User: What surface does this 88-residue minibinder cover on damage-inducible protein DinB from Candidatus Sumerlaeota?

Target: MNDISPARFVLDFNTNALRTVRLVRTFTDADLDLRPGEGSMTTAEQFNHLCACHNFMRGVLEDESPTTELFHKSYDVSSVKAAIASLGGSIGQVQSAASRVTQGMWEEKISPFGLDWLMTRGQMAYLMIEHEVHHRGQLTVYARVAGHTPVNLYLPVDDTVLNI

Starting binder: GVDEVVAILEELYNGDPDDATEEDIELMFDVLRDPDQLQELADKASKEELALGLDILIEYQQEHGSNSPEGRERVQIIMNFYYQVYMN

The two are predicted to dock like this:
């Protein structure tokens, strides 16, 4: 049984997602095509991936069997301002989905990809927060390669980071 | 081994994924079971080819179930591969 709750998940998700947006704000449009190494995503592709991962997280919160197709949605990341707007939308979708999750749904085992998996909805939702932190960590390196000093992510954060 | 799976994924990616044989799938599971070989495969195949491989194994396992120790091991292998493709 997962002893963390959907209400606690909303708080943890919001804090982590807003920290991600704070980091995204340090980039410029000139950085969007930066690819730090062969085989890596560009900065823009990282921004799209974050939005798509929010879409998958929404599916985890709403659906018994979320599919890999949720990762394939494309978002407007043609500028940093567009990416922040897209992130605001995808974050809002997770927030809305999470507000409808009961404790019973949270503890329910789900079957991602239609497989007999033993993971609860809550366990999967928290893995997706960990995944966002993973990509946010990668993006601090992108910021340095692009010539920026990464921001202090752990200063208090609120939704004003979404203002464009 | 890993080089054979890379070649299989390239051929399926450039052709028809439904052409994957049971022998191909067995080789993929064998490679993916070993963490060092999984890492080598991830170094050698494109992200798109890895994603195709993941979709093929998911479809295969949906058809064959997981009600045996081998079936449950294969679901775990698929989830480890999912982490490689989408969480990395």
């Amino acid at each position: 049984m997962n002893d963390i709750s959907p209400a606690r998940f909303v708080l943890d998700f919001n804090t982590n997602a807003l920290r991600t947006v704070r980091l995204v704000r340090t980039f410029t449009d000139a950085d969007l095509d930066l690819r730090p190494g062969e085989g890596s995503m560009t900065t823009a592709e990282q921004f799209n991936h974050l939005c798509a991962c929010h879409n998958f997280m929404r599916g985890v919160l709403e659906d018994e069997s979320p599919t890999t197709e949720l990762f394939h949605k494309s978002y407007d990341v043609s500028s940093v301002k567009a990416a922040i707007a897209s992130l605001g939308g995808s974050i809002g979708q997770v927030q809305s989905a999470a507000s409808r999750v009961t404790q019973g749904m949270w503890e329910e085992k789900i079957s991602p990809f239609g497989l007999d998996w033993l993971m609860t909805r809550g366990q999967m939702a928290y893995l997706m927060i960990e995944h966002e932190v993973h990509h946010r960590g990668q993006l601090t390196v992108y910021a340095r390669v692009a010539g920026h000093t990464p921001v202090n992510l752990y200063l208090p954060v609120d939704d004003t980071v979404l203002n464009i | 081994g890993v080089d054979e799976v890379v070649a299989i994924l390239e051929e399926l990616y450039n052709g028809d994924p439904d052409d994957a044989t049971e022998e191909d799938i067995e080789l993929m599971f064998d490679v993916l079971r070993d963490p060092d070989q999984l890492q080598e495969l991830a170094d050698k195949a494109s992200k798109e080819e890895l994603a195709l491989g993941l979709d093929i194994l998911i479809e295969y396992q949906q058809e064959h179930g997981s009600n045996s120790p081998e079936g449950r091991e294969r679901v775990q292998i698929i989830m480890n591969f999912y982490y490689q493709v989408y969480m990395n």

Expert: It covers a largely hydrophobic target loop bearing Phe113, Leu115 and Trp117, plus a helical surface that includes Thr68, Phe71, Leu127 and His131. The binder meets them mainly with its fourth and fifth helices. All structures here are models, so every effect on binding is computed rather than measured.

User: Taking the best design so far as the template each time, what does R72S do?

Expert: Predicted binding is essentially unchanged. The binder's Arg72, in helix 5, only grazes target Leu118, and serine makes no lasting contact, so little appears to be at stake. The template keeps arginine.

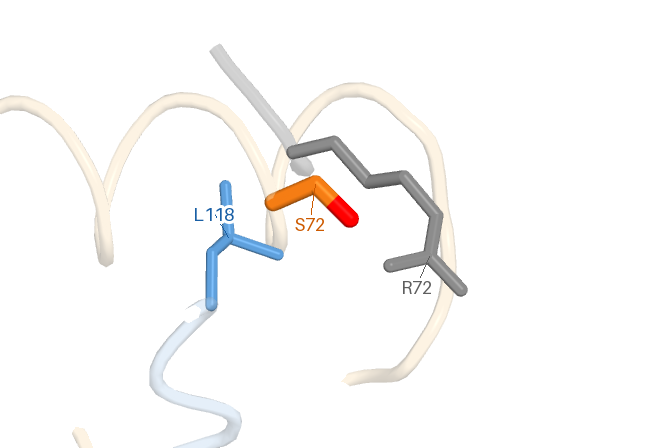
R72S beside target Leu118, with the old side chain in gray, the new one in orange and the target in blue. Only one of the repeated predictions is pictured each time, with dashes for its possible hydrogen bonds; the discussion ignores those that don't recur across predictions.

User: What about Y86F?

Expert: The calculation has no preference, and tyrosine stays. Near the end of helix 5, binder Tyr86 rests against target Thr68 and Phe71, while its backbone hydrogen-bonds to His131. Phenylalanine, lacking the hydroxyl, instead meets target His72 and makes a backbone bond to His49, apparently an even trade.

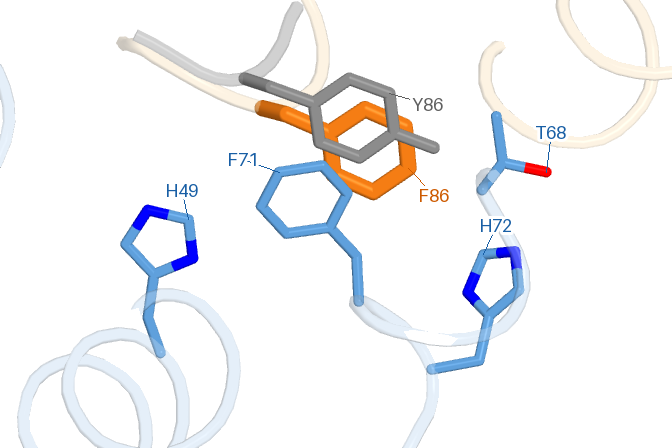
Y86F with target His49, Thr68, Phe71 and His72.

User: How does M79W fare?

Expert: It is level with the template by the score and is not kept. Binder Met79, in helix 5, lies against target Phe113 and Trp117. The larger tryptophan also reaches target Pro112 and Met124, but covering more nonpolar surface brings no evident benefit here.

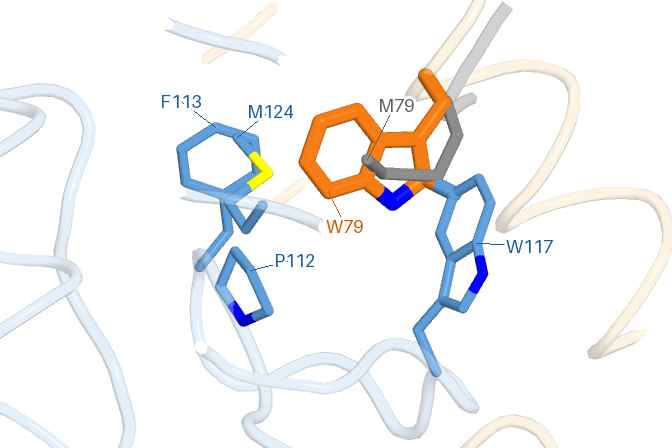
M79W with target Pro112, Phe113, Trp117 and Met124.

User: And M79K?

Expert: This variant is favored by the calculation and becomes the template. Lysine gives up methionine's contact with target Phe113, but lies along Trp117 and hydrogen-bonds to its backbone. The binder's Tyr82 also gains packing against that tryptophan, and its Tyr83 gains a hydrogen bond to it. Lysine probably suits the loop because its carbon chain can cover a ring while its amine reaches a backbone carbonyl.

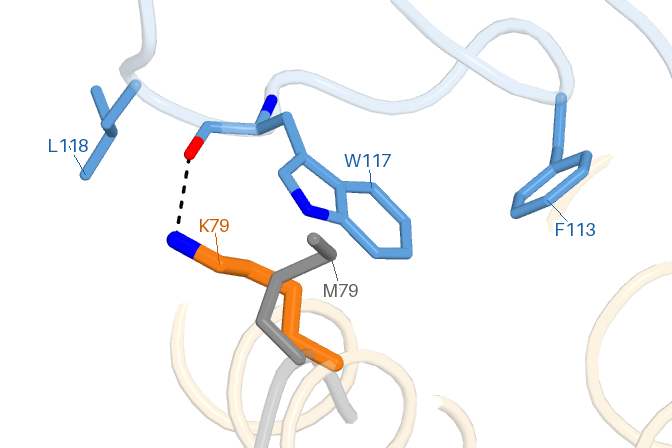
M79K with target Phe113, Trp117 and Leu118.

User: What happens with K47V?

Expert: Predicted binding stays about the same, so lysine remains. Binder Lys47, in helix 4, only brushes target Met41 in this template, and the shorter valine has no persistent partner. That marginal contact seems dispensable.

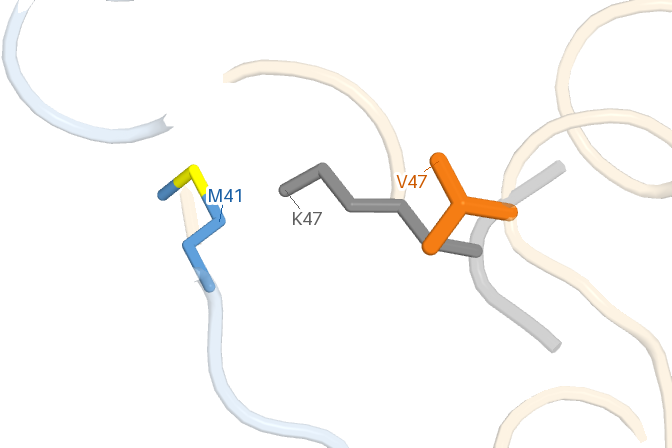
K47V beside target Met41.

User: What does Y86I/M87T do?

Expert: The variant is expected to be a stronger binder, and both swaps carry forward. Binder Ile86 packs against target His131 where tyrosine lies against Phe71, and its backbone adds a hydrogen bond to His135 alongside those to His49 and His131. At binder position 87, methionine's contacts with target Leu127, Met128 and His131 give way to threonine's packing and backbone bond with His134.

Elsewhere, binder Ile58 reaches target Thr68, binder Gln62 meets target Phe113, and binder Asn88 bonds to the backbone of target Gly39. Smaller side chains may let the helix end settle against the histidines, though neither swap can take the credit from this comparison.

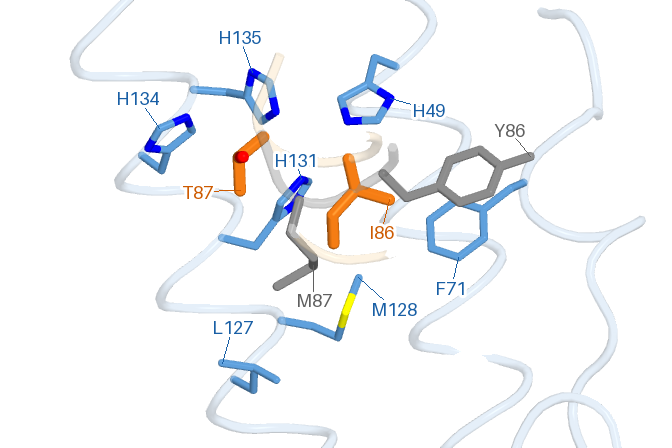
Y86I/M87T with target His49, Phe71, Leu127, Met128, His131, His134 and His135.

User: How about K79F/I86Y/T87L?

Expert: Predicted binding is weaker, and the template stands. Binder Phe79 touches target Pro112, Phe113, Leu115 and Trp117 but cannot make lysine's hydrogen bond. Binder Tyr86 engages target Thr68, Phe71 and His72 while losing the backbone bonds to His131 and His135. Binder Leu87 leaves target His134 for Phe71, Met128 and His131, bonding to the last through its backbone.

Helix 4 also loses contacts with target Thr68, His72 and Phe113. The added hydrophobic packing seems a poor substitute for the lost interactions, but the swaps' separate effects are unresolved.

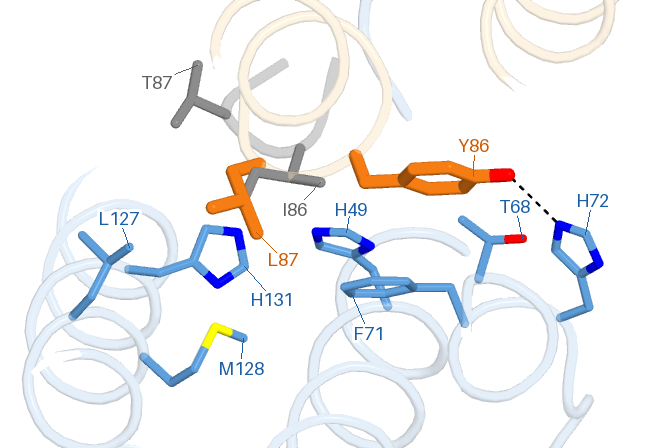
I86Y/T87L with target His49, Thr68, Phe71, His72, Leu127, Met128 and His131.

User: What is the effect of Y82F?

Expert: It is superior by the score and joins the template. In helix 5, either ring at binder position 82 sits against target Phe71, Phe113 and Trp117, so the contacts do not explain the gain. One possibility is that tyrosine's hydroxyl is costly to bury among these aromatic residues.

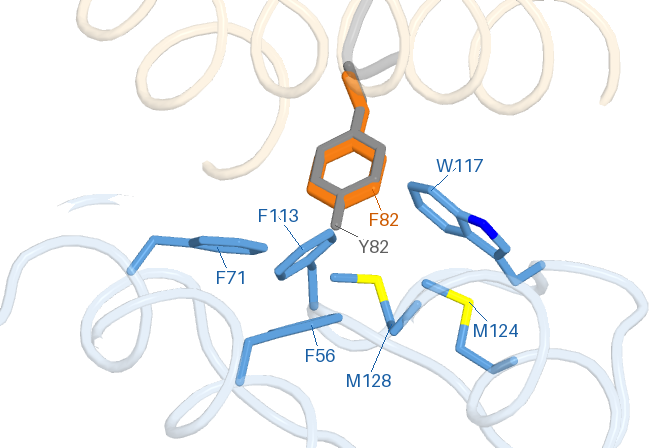
Y82F with target Phe56, Phe71, Phe113, Trp117, Met124 and Met128.

User: And V75N/T87N?

Expert: The calculation disfavors the pair, so it is dropped. In helix 5, binder Val75 covers target Leu115, whereas asparagine bonds to the backbone of Asp116. Binder Asn87 retains threonine's contacts with target His134 but loses a backbone bond to Gln138 that this template has.

Among other shifts, binder Lys79 moves its hydrogen bond from the backbone of target Trp117 to that of Asp116. The cost could arise at the loop, the helix end or both.

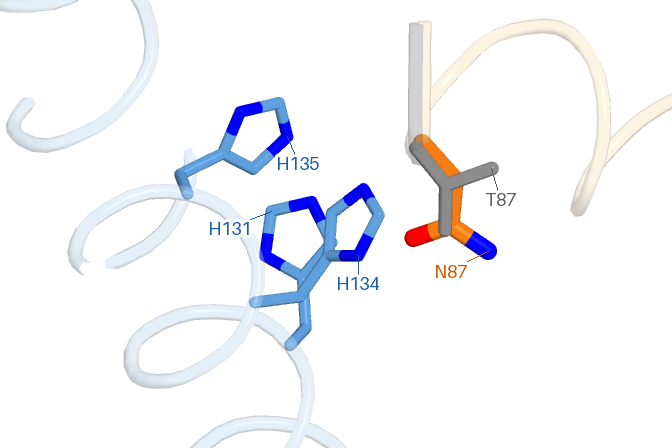
T87N with target His131, His134 and His135.

User: What does D55E do?

Expert: The variant is expected to bind about as well as the template, which keeps aspartate. Binder Asp55, in helix 4, only skims target Thr68 and His72. Glutamate, one carbon longer, rests on that threonine and hydrogen-bonds to the histidine, yet these contacts yield no clear advantage.

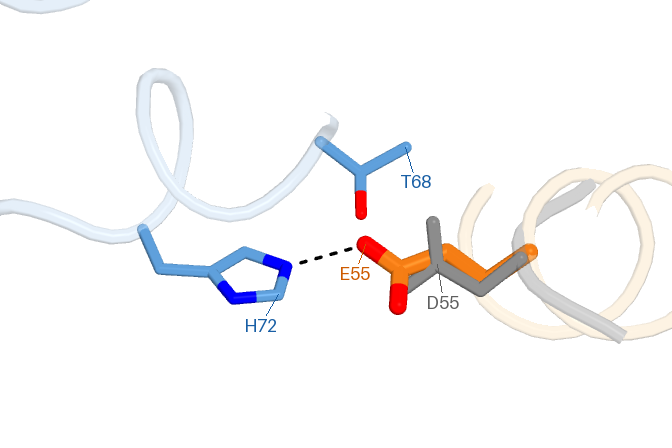
D55E with target Thr68 and His72.

User: What about I86Y alone?

Expert: It is inferior by the score, so isoleucine stays. Tyrosine still touches target Phe71 but loses the packing against His131 and the backbone bond to His135. Binder Ile58 leaves target Thr68, and binder Lys47 loses both a salt bridge with target Glu45 and a potentially repulsive approach to Arg35. This single swap suggests that the bulky ring changes how the whole binder sits.

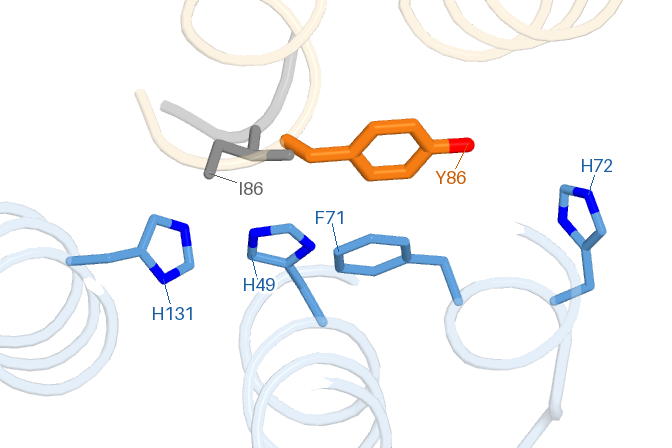
I86Y with target His49, Phe71, His72 and His131.

User: How does K79R/F82W/I86A fare?

Expert: Predicted binding is much weaker, and none of the swaps is kept. Binder Arg79 preserves lysine's interactions with target Trp117 and adds Met119. Binder Trp82 keeps its aromatic partners and extends to target Met124, Leu127 and Met128. Binder Ala86 holds the backbone bonds but loses isoleucine's packing against target Phe71 and His131. Tryptophan may crowd its site, or alanine may leave a gap, but the combination hides which matters.

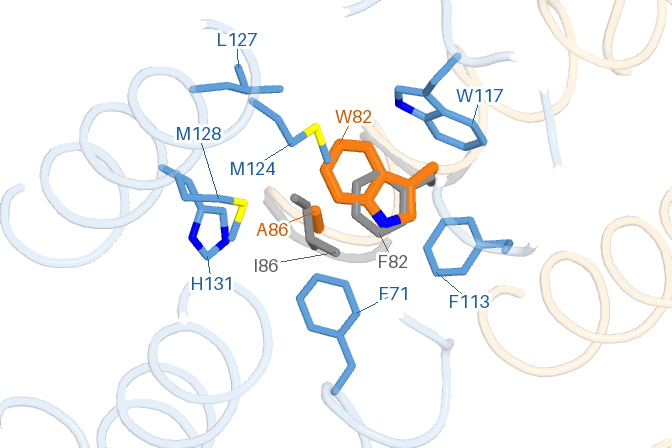
F82W/I86A with target Phe71, Phe113, Trp117, Met124, Leu127, Met128 and His131.

User: What happens with I58Q/T87I?

Expert: This variant is strongly disfavored by the calculation and is set aside. In helix 4, binder Gln58 keeps isoleucine's contact with target Phe113 but loses Thr68. Binder Ile87 has the same contacts as threonine, while binder Lys47 loses its salt bridge to target Glu45. These modest changes do not fully explain so large a drop. A polar amide in a hydrophobic spot, or the loss of threonine's hydroxyl, may contribute.

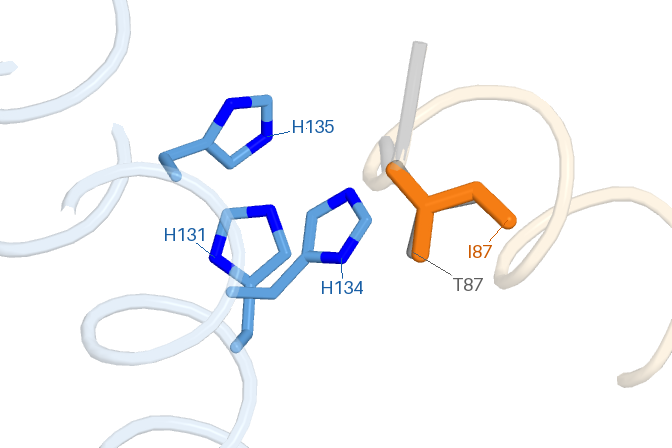
T87I with target His131, His134 and His135.

User: And I78H?

Expert: It is expected to be a far weaker binder, so the template is unchanged. Binder Ile78, in helix 5, nestles against target Leu115 and Trp117. Histidine touches both and adds Phe113, but binder Val75 shifts from target Leu115 to Trp117, and binder Ile58 loses target Thr68. A flat, polar ring probably fits this hydrophobic loop less well than a branched aliphatic side chain.

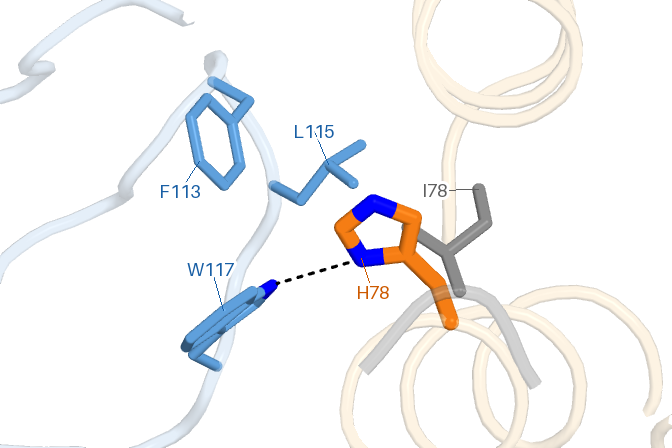
I78H with target Phe113, Leu115 and Trp117.

User: What does F82V/N88Q do?

Expert: The pair is inferior by the score and is not adopted. Binder Val82 still meets target Phe113 and Trp117 but no longer reaches Phe71. At the binder's tail, Asn88 and Gln88 both make only glancing contacts, including target Met41, His135 and Gln138. Lost aromatic packing is a plausible cause, although it is not isolated here.

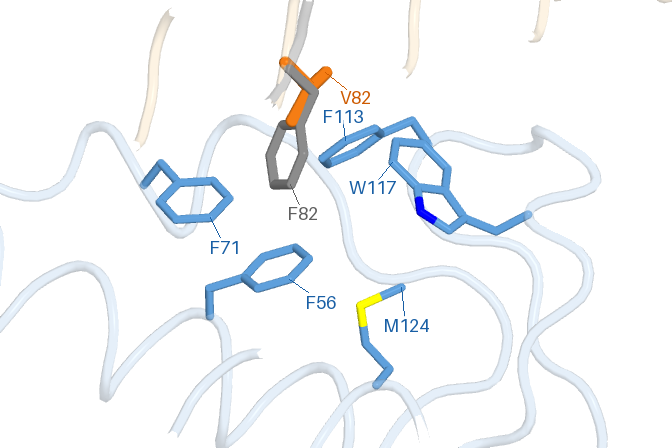
F82V with target Phe56, Phe71, Phe113, Trp117 and Met124.

User: How about L32A/D55E/F81L?

Expert: Predicted binding is stronger, and all three swaps enter the template. Binder Glu55 hydrogen-bonds to target His72, which aspartate only skims, while binder Ile58 loses target Thr68. Binder positions 32, in helix 2, and 81, in helix 5, have no stable target contact before or after. Since D55E alone is neutral, the gain presumably involves one or both smaller side chains, perhaps through packing within the binder. The interface contacts do not account for it.

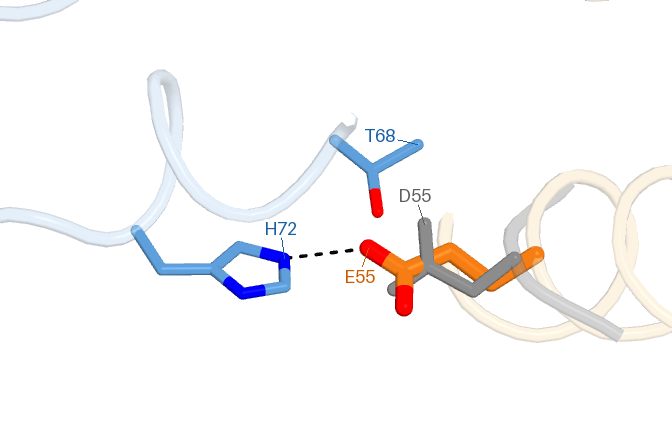
D55E with target Thr68 and His72.

User: What is the effect of Q61W/T87L?

Expert: The calculation disfavors it heavily, and the template stands. In helix 4, binder Trp61 lies against target Leu115 just as glutamine does. Binder Leu87 turns to target Leu127, Met128 and His131, giving up threonine's backbone bonds to His134 and Gln138. The binder's Lys79 and Tyr83 also lose their hydrogen bonds to target Trp117, with lysine switching to the backbone of target Asp116. Added bulk at either position may disturb both ends of the interface.

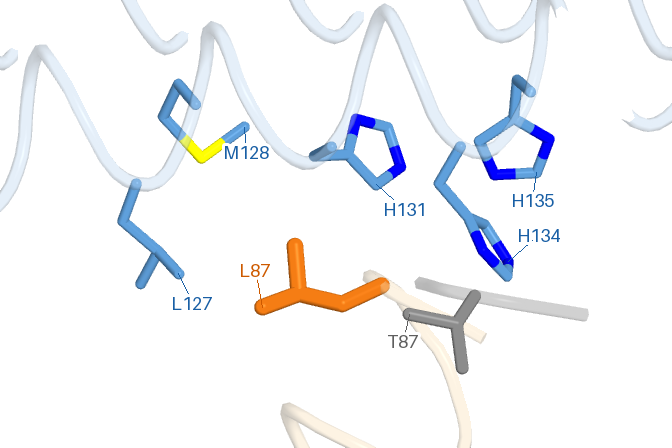
T87L with target Leu127, Met128, His131, His134 and His135.

User: Which design is best overall?

Expert: The template carrying L32A/D55E/M79K/F81L/Y82F/Y86I/M87T is far superior to the start by the score, and its interface is predicted with confidence.

Its sequence: GVDEVVAILEELYNGDPDDATEEDIELMFDVARDPDQLQELADKASKEELALGLEILIEYQQEHGSNSPEGRERVQIIKNLFYQVITN

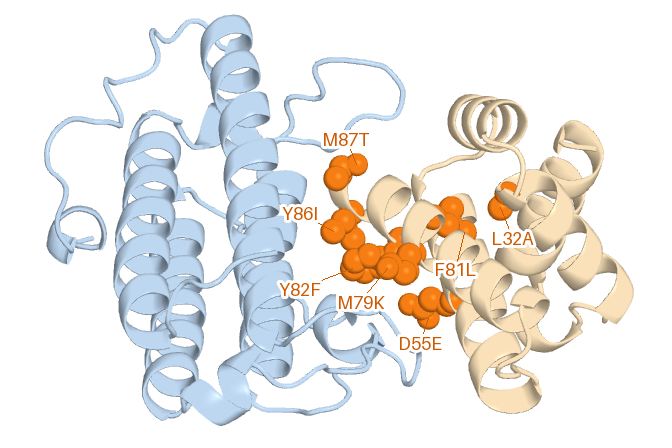
The whole final complex, with the target in pale blue, the binder in pale orange and side chains that differ from the start as orange spheres.

User: What does this target want from a binder?

Expert: The predictions favor nonpolar side chains against the target's Phe113, Leu115 and Trp117, supplied by binder Ile58, Val75, Ile78 and Phe82. That last ring also reaches target Phe56 and Phe71, and does better without a hydroxyl. At binder position 79, they prefer lysine to methionine, plausibly because it joins binder Tyr83 in hydrogen-bonding to target Trp117.

At the helix end, they favor the compact, branched Ile86 and Thr87, with the binder's backbone bonding to target His49, His131, His134, His135 and Gln138. Binder Lys47 and Glu55 add polar contacts with target Glu45 and His72, though neither has a demonstrated benefit alone.

The clearest things to avoid in the binder are histidine at 78 and a return to tyrosine at 86. Variants that replace Thr87, put valine or tryptophan at 82, or make 58 or 75 polar are also disfavored, though only seen in combinations. Overall, the predictions favor a close fit with backbone hydrogen bonds intact over simply touching more of the target.